Editing a minibinder against a bacterial single-stranded DNA-binding protein

The starting design was a helical minibinder of 67 residues, set against a strand-rich surface of single-stranded DNA-binding protein from a Bacteroidales bacterium. Every structure and outcome here is a computed prediction, and none comes from an assay.

The target sequence: MEQINKIELLGTVGSVRLQNVADKRMAKFTMVTNRAYKNKEGAPVIETQWHNVTAFEGKNVQDLDRIEKGRAVHVWGRLQVQHYTGLDGSDRTAVDIICNRLDLIRQGEEIQYEM

The starting binder: DEEFNLAKALADGKRPISLQDLEKLYRQVGGISAEEFERMKREVEAGDLETLQRLFFILTRAYAEAQ

Predicted starting complex, target first:
């Protein structure tokens, strides 16, 4: 049976860090997505959620230098959840998006949402 | 001073962003005509969530350009 682990995000870059790992360029960046909904009082509001993204340079992951704060980005990838013990002995969970396709949204382009 | 600090609101993440917050942001950064903003505001007040999300993106982009 085919297994599926697919994540798709469209949002805005927060912070970014570029580095080299095993002779490949890599970007670690945060991005925020938002969702409009009606709260329990019926008022329209925006919920925001931060995501940690890791993008290794490759066929569909290009132009890492152009990942910058405030840039709109479209990310396809997979969810990675890691459980580990912190230095203080606590149980911790890291949640990351491992990017396999990255599109940098050009300034002025209209973003289309599918409902 | 009724200034909306978008960077602080996003970093905090503890409360949802309201239409009133977006109106304050509009006064700071513009990004669209007053006529267009009022039209979108009315659509949001009528429950149009797609318009709310579109307005948020318009204003946050204008905010980023103003920094």
């Amino acid at each position: 049976m085919e297994q599926i682990n697919k994540i798709e995000l469209l949002g805005t870059v927060g912070s970014v860090r570029l580095q080299n790992v095993a002779d490949k360029r890599m970007a670690k960046f945060t991005m925020v997505t938002n969702r409009a909904y009606k709260n329990k009082e019926g008022a329209p509001v925006i919920e925001t959620q931060w995501h940690n993204v890791t993008a290794f340079e490759g066929k569909n992951v290009q132009d890492l230098d152009r990942i910058e704060k405030g840039r709109a980005v479209h990310v396809w990838g997979r969810l990675q959840v890691q459980h580990y013990t912190g230095l203080d002995g606590s149980d911790r969970t890291a949640v990351d998006i491992i990017c396999n396709r990255l599109d940098l949204i050009r300034q002025g382009e209209e973003i289309q949402y599918e409902m | 001073d009724e200034e909306f600090n978008l960077a602080k609101a996003l970093a905090d993440g503890k409360r949802p962003i309201s239409l009133q917050d977006l109106e304050k942001l509009y006064r700071q950064v513009g990004g669209i005509s007053a006529e267009e903003f009022e039209r979108m505001k009315r659509e949001v007040e009528a429950g149009d969530l797609e318009t709310l999300q579109r307005l948020f993106f318009i204003l946050t982009r204008a905010y980023a350009e103003a920094q």

The binder made contact in two main places. In its first helix, L10 rested against target T48 and formed a backbone hydrogen bond to W50. In the following loop, P16 touched target V45, and I17 paired backbone to backbone with I46.

The fourth helix supplied most of the rest. Binder L49 and L52 covered a largely nonpolar patch made of target A36, Y37, P44, V45 and I46. Binder Q53 hydrogen-bonded to the backbone of N34, F56 lay against N34 and I46, and E50 and F57 reached M115 and Y113 in the target's tail. From the third helix, binder V44 touched target P44.

Each trial edited the binder and was compared with the reference, meaning the best design up to that point.

The first trial was A11F+I17M+G47W+F57S. Binder A11 and G47 had only grazed target W50 and K38, I17 had paired with I46, and F57 had leaned on Y113. Predicted affinity decreased sharply, and no reliable bound arrangement emerged. Two large rings replacing tiny residues might have caused crowding, but the four edits could not be separated.

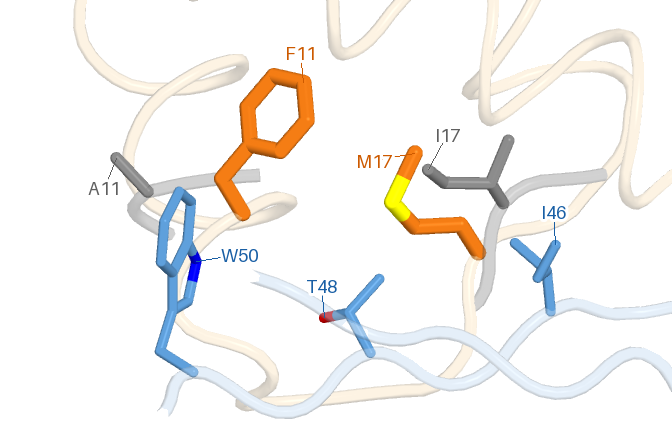
Binder edits I17M and A11F by target I46, T48 and W50, with old side chains gray, new ones orange and target residues blue. These views use one predicted model apiece and draw its polar contacts as dashes; the description keeps to bonds found in a majority of the models.

Next, F57D replaced the fourth-helix ring that lay against target Y113. This was computed to be favorable, and it became the reference. The aspartate hardly reached Y113, and binder Q53 lost its hydrogen bond to N34, so the contacts did not explain the gain. Perhaps a small polar residue suited this edge of the interface better than a large oily one.

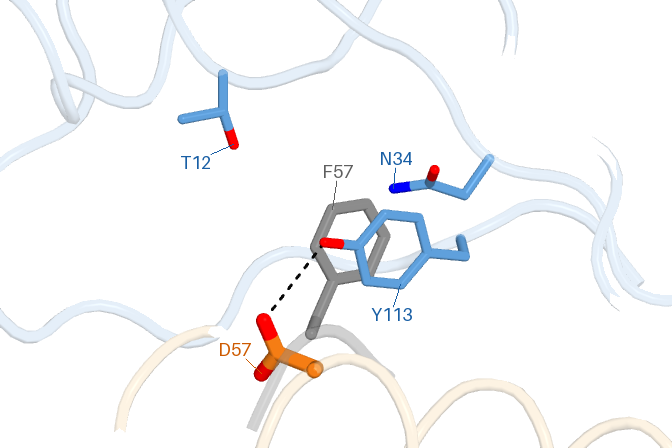
F57D with target T12, N34 and Y113.

L52W changed the fourth-helix leucine nestled among target A36, P44, V45 and I46. The design was far inferior by the score and could not be placed on the target with confidence. Tryptophan is hydrophobic too, but its rigid double ring was probably too large for this space.

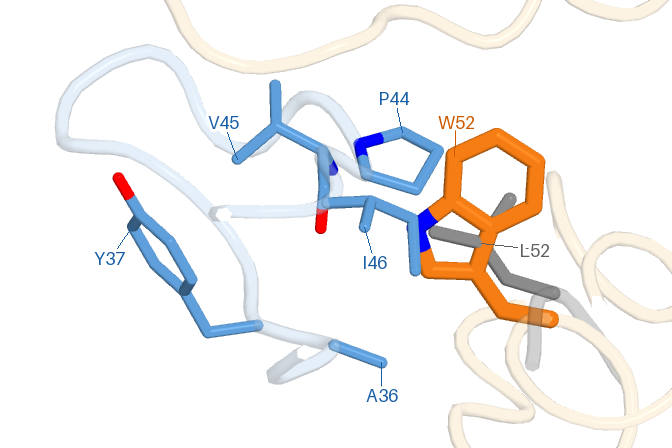
L52W beside target A36, Y37, P44, V45 and I46.

In the binder's loop, P16A replaced the proline that touched target V45. Predicted affinity decreased. Alanine still met V45, and binder I17 and L49 even added contacts with T48 and K38. Proline restricts its own backbone, so it may have been holding the neighboring I17 in position to pair with the target strand.

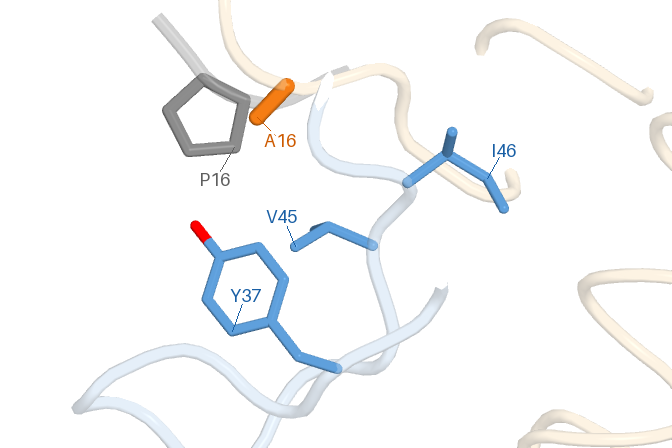
P16A near target Y37, V45 and I46.

Then came P16G+L19S+D57Q+R61N. Besides the proline on V45, these replaced residues with only glancing contacts: L19 with target P44, D57 with Y113, and R61 with E109 and I111. The set was computed to be strongly unfavorable, and the complex had no dependable structure. A looser loop would fit the alanine result, though any of the edits could have contributed.

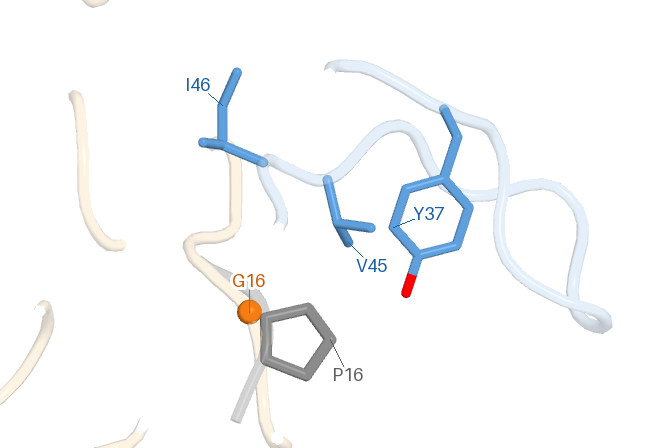
P16G with target Y37, V45 and I46.

Q53M altered a fourth-helix glutamine that, in the reference, merely brushed target N34, R35, A36, I46 and Y113. Predicted affinity increased greatly, and this design took over as the reference. Methionine settled against N34, R35 and A36. Its flexible, nonpolar chain could probably follow the strand's surface without the cost of burying an amide that had no hydrogen-bond partner.

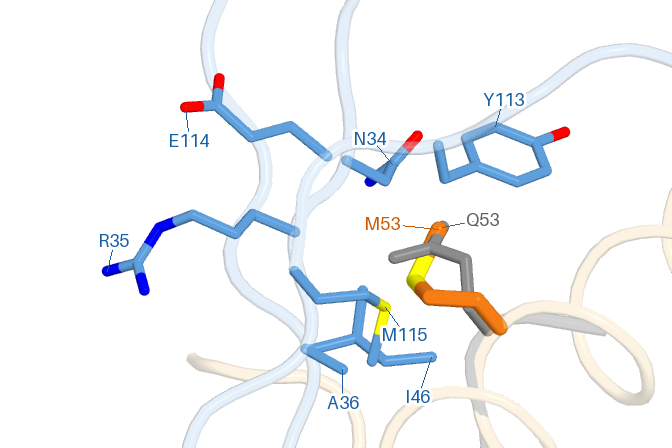
Q53M among target N34, R35, A36, I46, Y113, E114 and M115.

The next trial combined E3P+N5D+G13P+M53F. Binder E3 and N5 had no lasting contact with the target, G13 skimmed T48, and M53 lay along N34, R35 and A36. The result was markedly inferior by the score. Phenylalanine kept only N34, while the other three positions showed no change in contacts. A stiff ring may have fitted poorly at 53, but that edit was not tested alone.

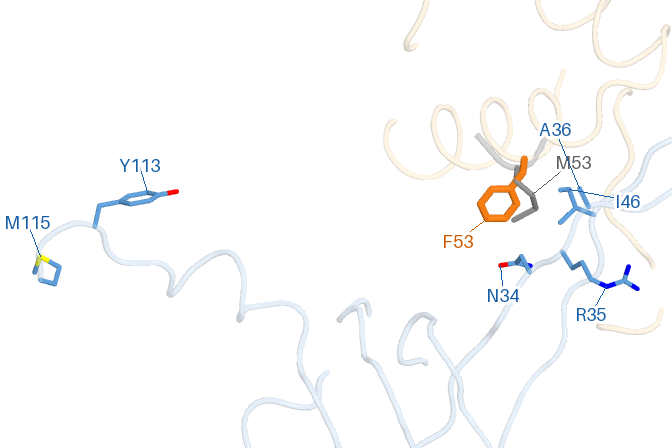
M53F with target N34, R35, A36, I46, Y113 and M115.

G13P was then tried by itself, at the loop glycine just within reach of target T48. Predicted affinity was essentially unchanged, so the reference stayed. Proline made fuller contact with T48, and binder R61 gained a hydrogen bond to the backbone of E109, with no clear benefit. This edit alone was therefore unlikely to explain the previous loss.

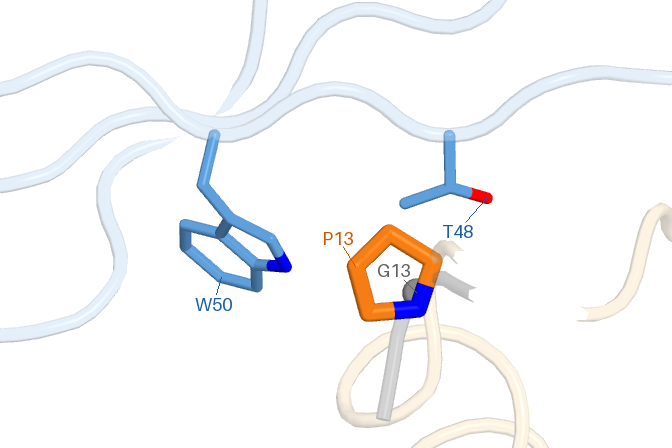
G13P beside target T48 and W50.

A11E put a charge in the first helix, where alanine had lightly touched target W50. The edit was computed to be unfavorable. Glutamate touched W50 just as lightly, so the contacts offered no explanation. Possibly the carboxylate lost some access to water without finding a partner.

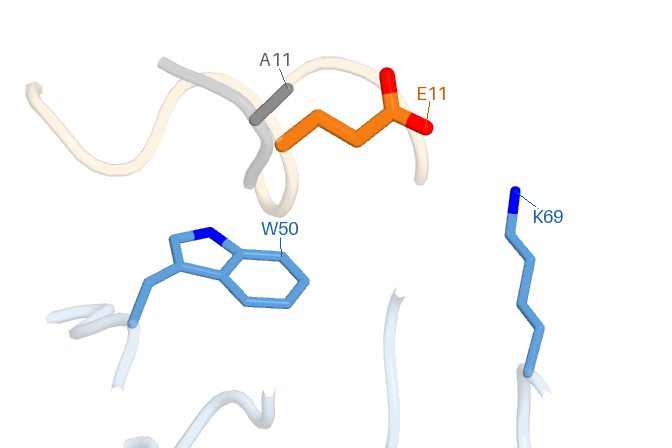
A11E near target W50 and K69.

One position earlier, L10I changed the leucine that rested on target T48 and hydrogen-bonded through its backbone to W50. The two designs were about level by the score, and the edit was not kept. Isoleucine preserved both interactions and also reached V32. Either branched aliphatic side chain apparently served here.

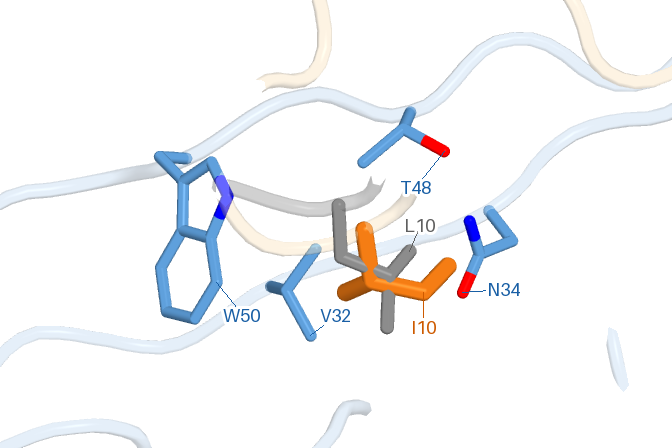
L10I with target V32, N34, T48 and W50.

Those two edits to residues facing T48 returned in K8E+L10I+D12A+G13P. Binder K8 and D12, in the first helix and the loop, had no stable contact with the target. This design was superior by the score, and all four edits passed into the reference. I10 again reached V32, P13 now lay against both T48 and W50, and M53 added I46, while E8 and A12 stayed clear of the target.

Since L10I and G13P had each been neutral alone, the gain might have come from their pairing, from effects of the other two edits on the binder's fold or charge, or from both.

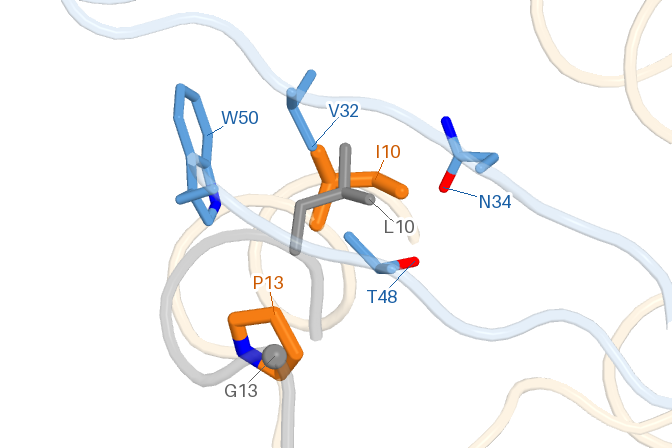
L10I and G13P beside target V32, N34, T48 and W50.

L52Y revisited the leucine surrounded by target A36, P44, V45 and I46. Predicted affinity decreased. Tyrosine kept all those neighbors and binder L49 gained M115, but D57, which by now lay against target Y113, lost that packing. The longer side chain may have nudged the helix, or its hydroxyl may have been poorly suited to the nonpolar patch.

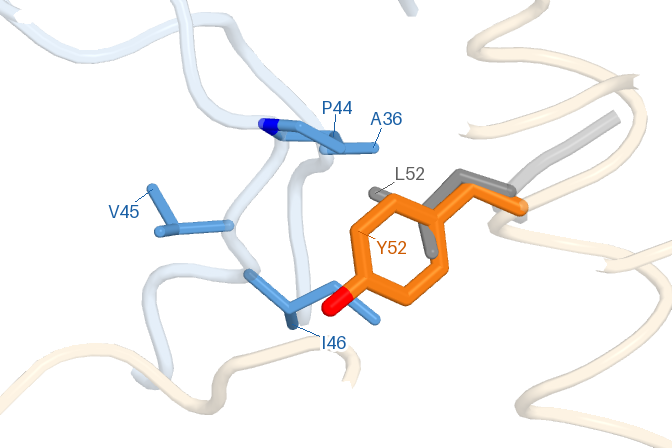
L52Y among target A36, P44, V45 and I46.

I10Y+A11Q+I17Q+F56R touched both main contact regions. Binder I10 had met V32, T48 and W50, A11 had grazed W50, I17 had paired with I46, and F56 had covered N34 and I46. The combination was computed to be highly unfavorable.

The binder shifted, with Y10 moving to target V95 and Q11 taking over the backbone bond to W50. Q17 kept the pairing, and R56 kept its neighbors and hydrogen-bonded to T48, but P13 left W50 and D57 lost both its packing and a hydrogen bond with Y113. The new bonds apparently did not make up for the rearrangement, which could not be assigned to one edit.

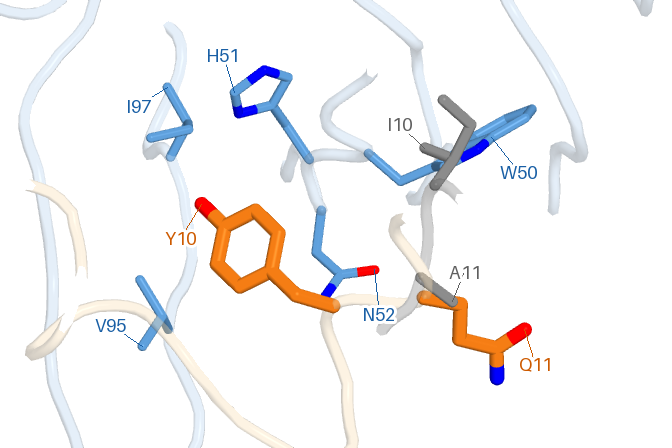
I10Y and A11Q with target W50, H51, N52, V95 and I97, the old binder laid onto the new pose.

I17V shortened by one carbon the loop residue whose backbone paired with target I46. The design was inferior by the score. The pairing survived, yet the distant D57 lost its hydrogen bond and packing with Y113. The side chain at 17 thus seemed to matter, perhaps by setting how the loop sat against the rest of the binder.

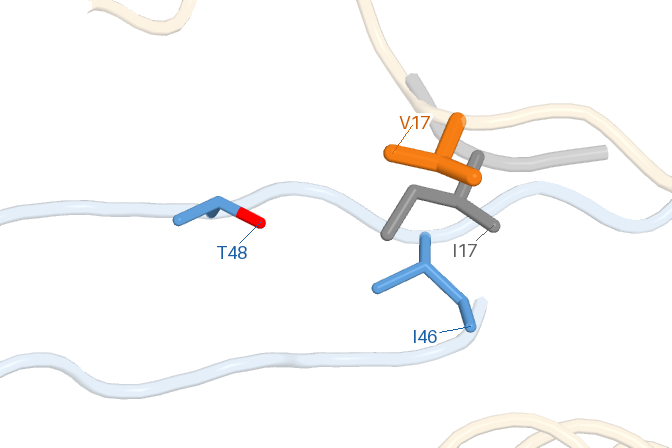
I17V near target I46 and T48.

M53R replaced a methionine that now spanned target N34, R35, A36, I46, Y113 and M115. There was a large decrease in predicted affinity. Arginine made only faint contact with N34, A36 and I46. Binder D57 came away from Y113, and I10 traded packing with T48 for W50. A charged group was probably hard to bury here, especially near target R35, in keeping with methionine's advantage over glutamine.

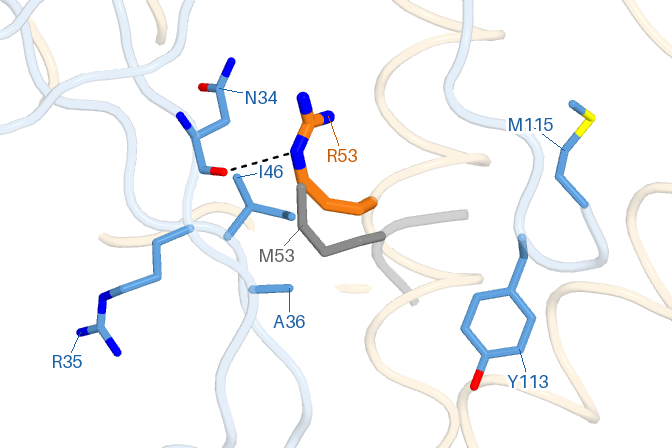
M53R with target N34, R35, A36, I46, Y113 and M115.

Back in the loop, P13S exchanged the proline lying against target T48 and W50. This was computed to be unfavorable. Serine stayed on T48 and hydrogen-bonded to its backbone, binder I10 gained packing with W50, and R61 formed a salt bridge with E110. However, position 13 no longer covered W50, and D57 lost its hold on Y113. Proline's ring may have been worth more in this setting, although it had not beaten glycine in the earlier one.

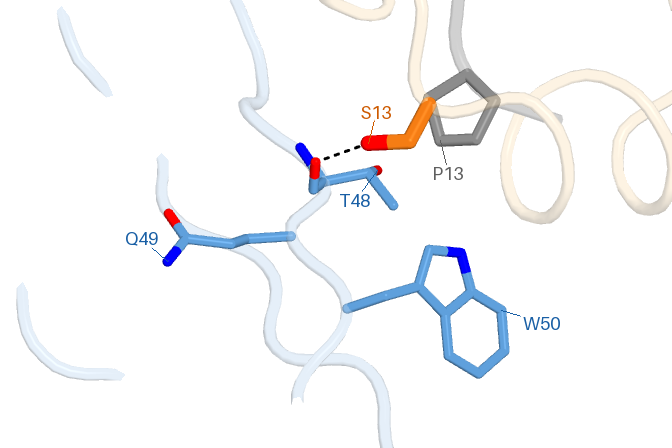
P13S beside target T48, Q49 and W50.

L52F placed another ring at the leucine's site among target A36, P44, V45 and I46. Predicted affinity hardly moved, and leucine was retained. Phenylalanine kept all but A36, and binder D57 lost its hydrogen bond to Y113. The site seemed to have room for a plain ring, with tyrosine's hydroxyl or tryptophan's bulk exceeding what it could comfortably take.

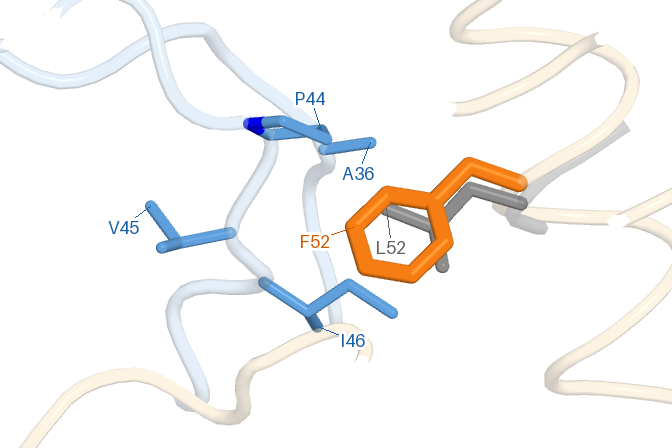
L52F among target A36, P44, V45 and I46.

I17W enlarged the loop isoleucine that paired with target I46. By the score, it was inferior by a wide margin. Again the backbone bond held, but packing was lost between binder I10 and target T48, M53 and M115, and D57 and Y113. Together with valine, this suggested a close size requirement at 17, with effects across the interface.

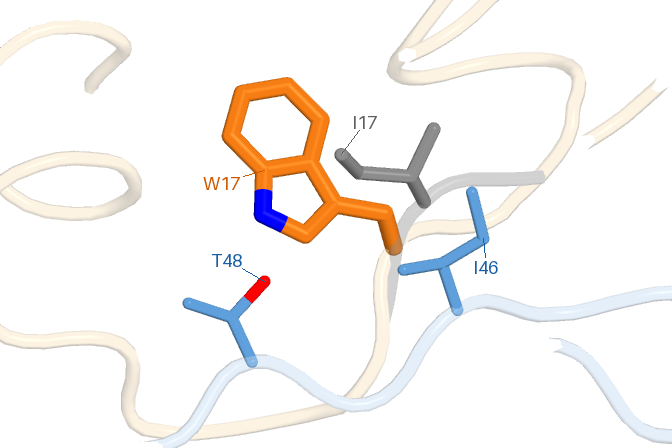
I17W near target I46 and T48.

P16F replaced the loop proline resting on target V45. The edit was computed to be very unfavorable. Phenylalanine met Y37 and E47 instead, and binder R15 gained a backbone bond with T48. Meanwhile packing was lost between binder P13 and target T48, L49 and P44, and M53 and Y113. As with alanine, removing proline probably let the loop settle differently, and the large ring may have added to the disturbance.

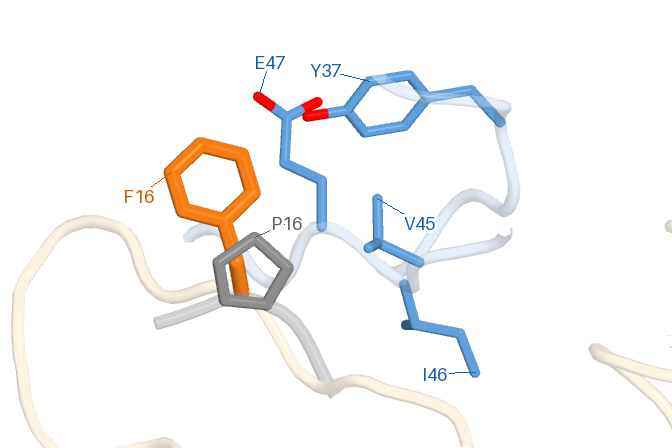
P16F with target Y37, V45, I46 and E47.

The best design overall was therefore the reference established in the eleventh trial, carrying K8E+L10I+D12A+G13P+Q53M+F57D. It was far superior to the start by the score, and its interface was predicted with confidence.

Its sequence: DEEFNLAEAIAAPKRPISLQDLEKLYRQVGGISAEEFERMKREVEAGDLETLMRLFDILTRAYAEAQ

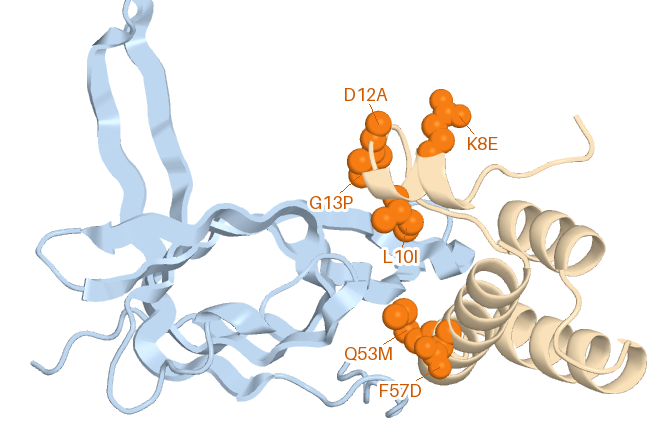
The whole final complex, with the target pale blue, the binder pale orange and side chains that differ from the start as orange spheres.

For this target, the predictions favored a loop paired with the strand at I46 and a helix covering the adjacent nonpolar patch. The loop did best with proline at binder position 16, against target V45, and isoleucine at 17, and both smaller and larger replacements fared worse. Near target T48 and W50, position 10 accepted leucine or isoleucine, alanine outdid glutamate at 11, and proline outdid serine at 13.

On the helix, the predictions favored leucine or phenylalanine at 52 and, most clearly, a flexible, nonpolar methionine at 53, lying along target N34 to A36. Aspartate was preferred to phenylalanine at 57, where it ended up hydrogen-bonded to Y113 despite the nearby like charge of E110. Binder V44, L49 and F56 also lined the interface but were never varied alone. The things to avoid, by these predictions, were tryptophan at 17 or 52, tyrosine at 52, arginine at 53 and the loss of proline at 16.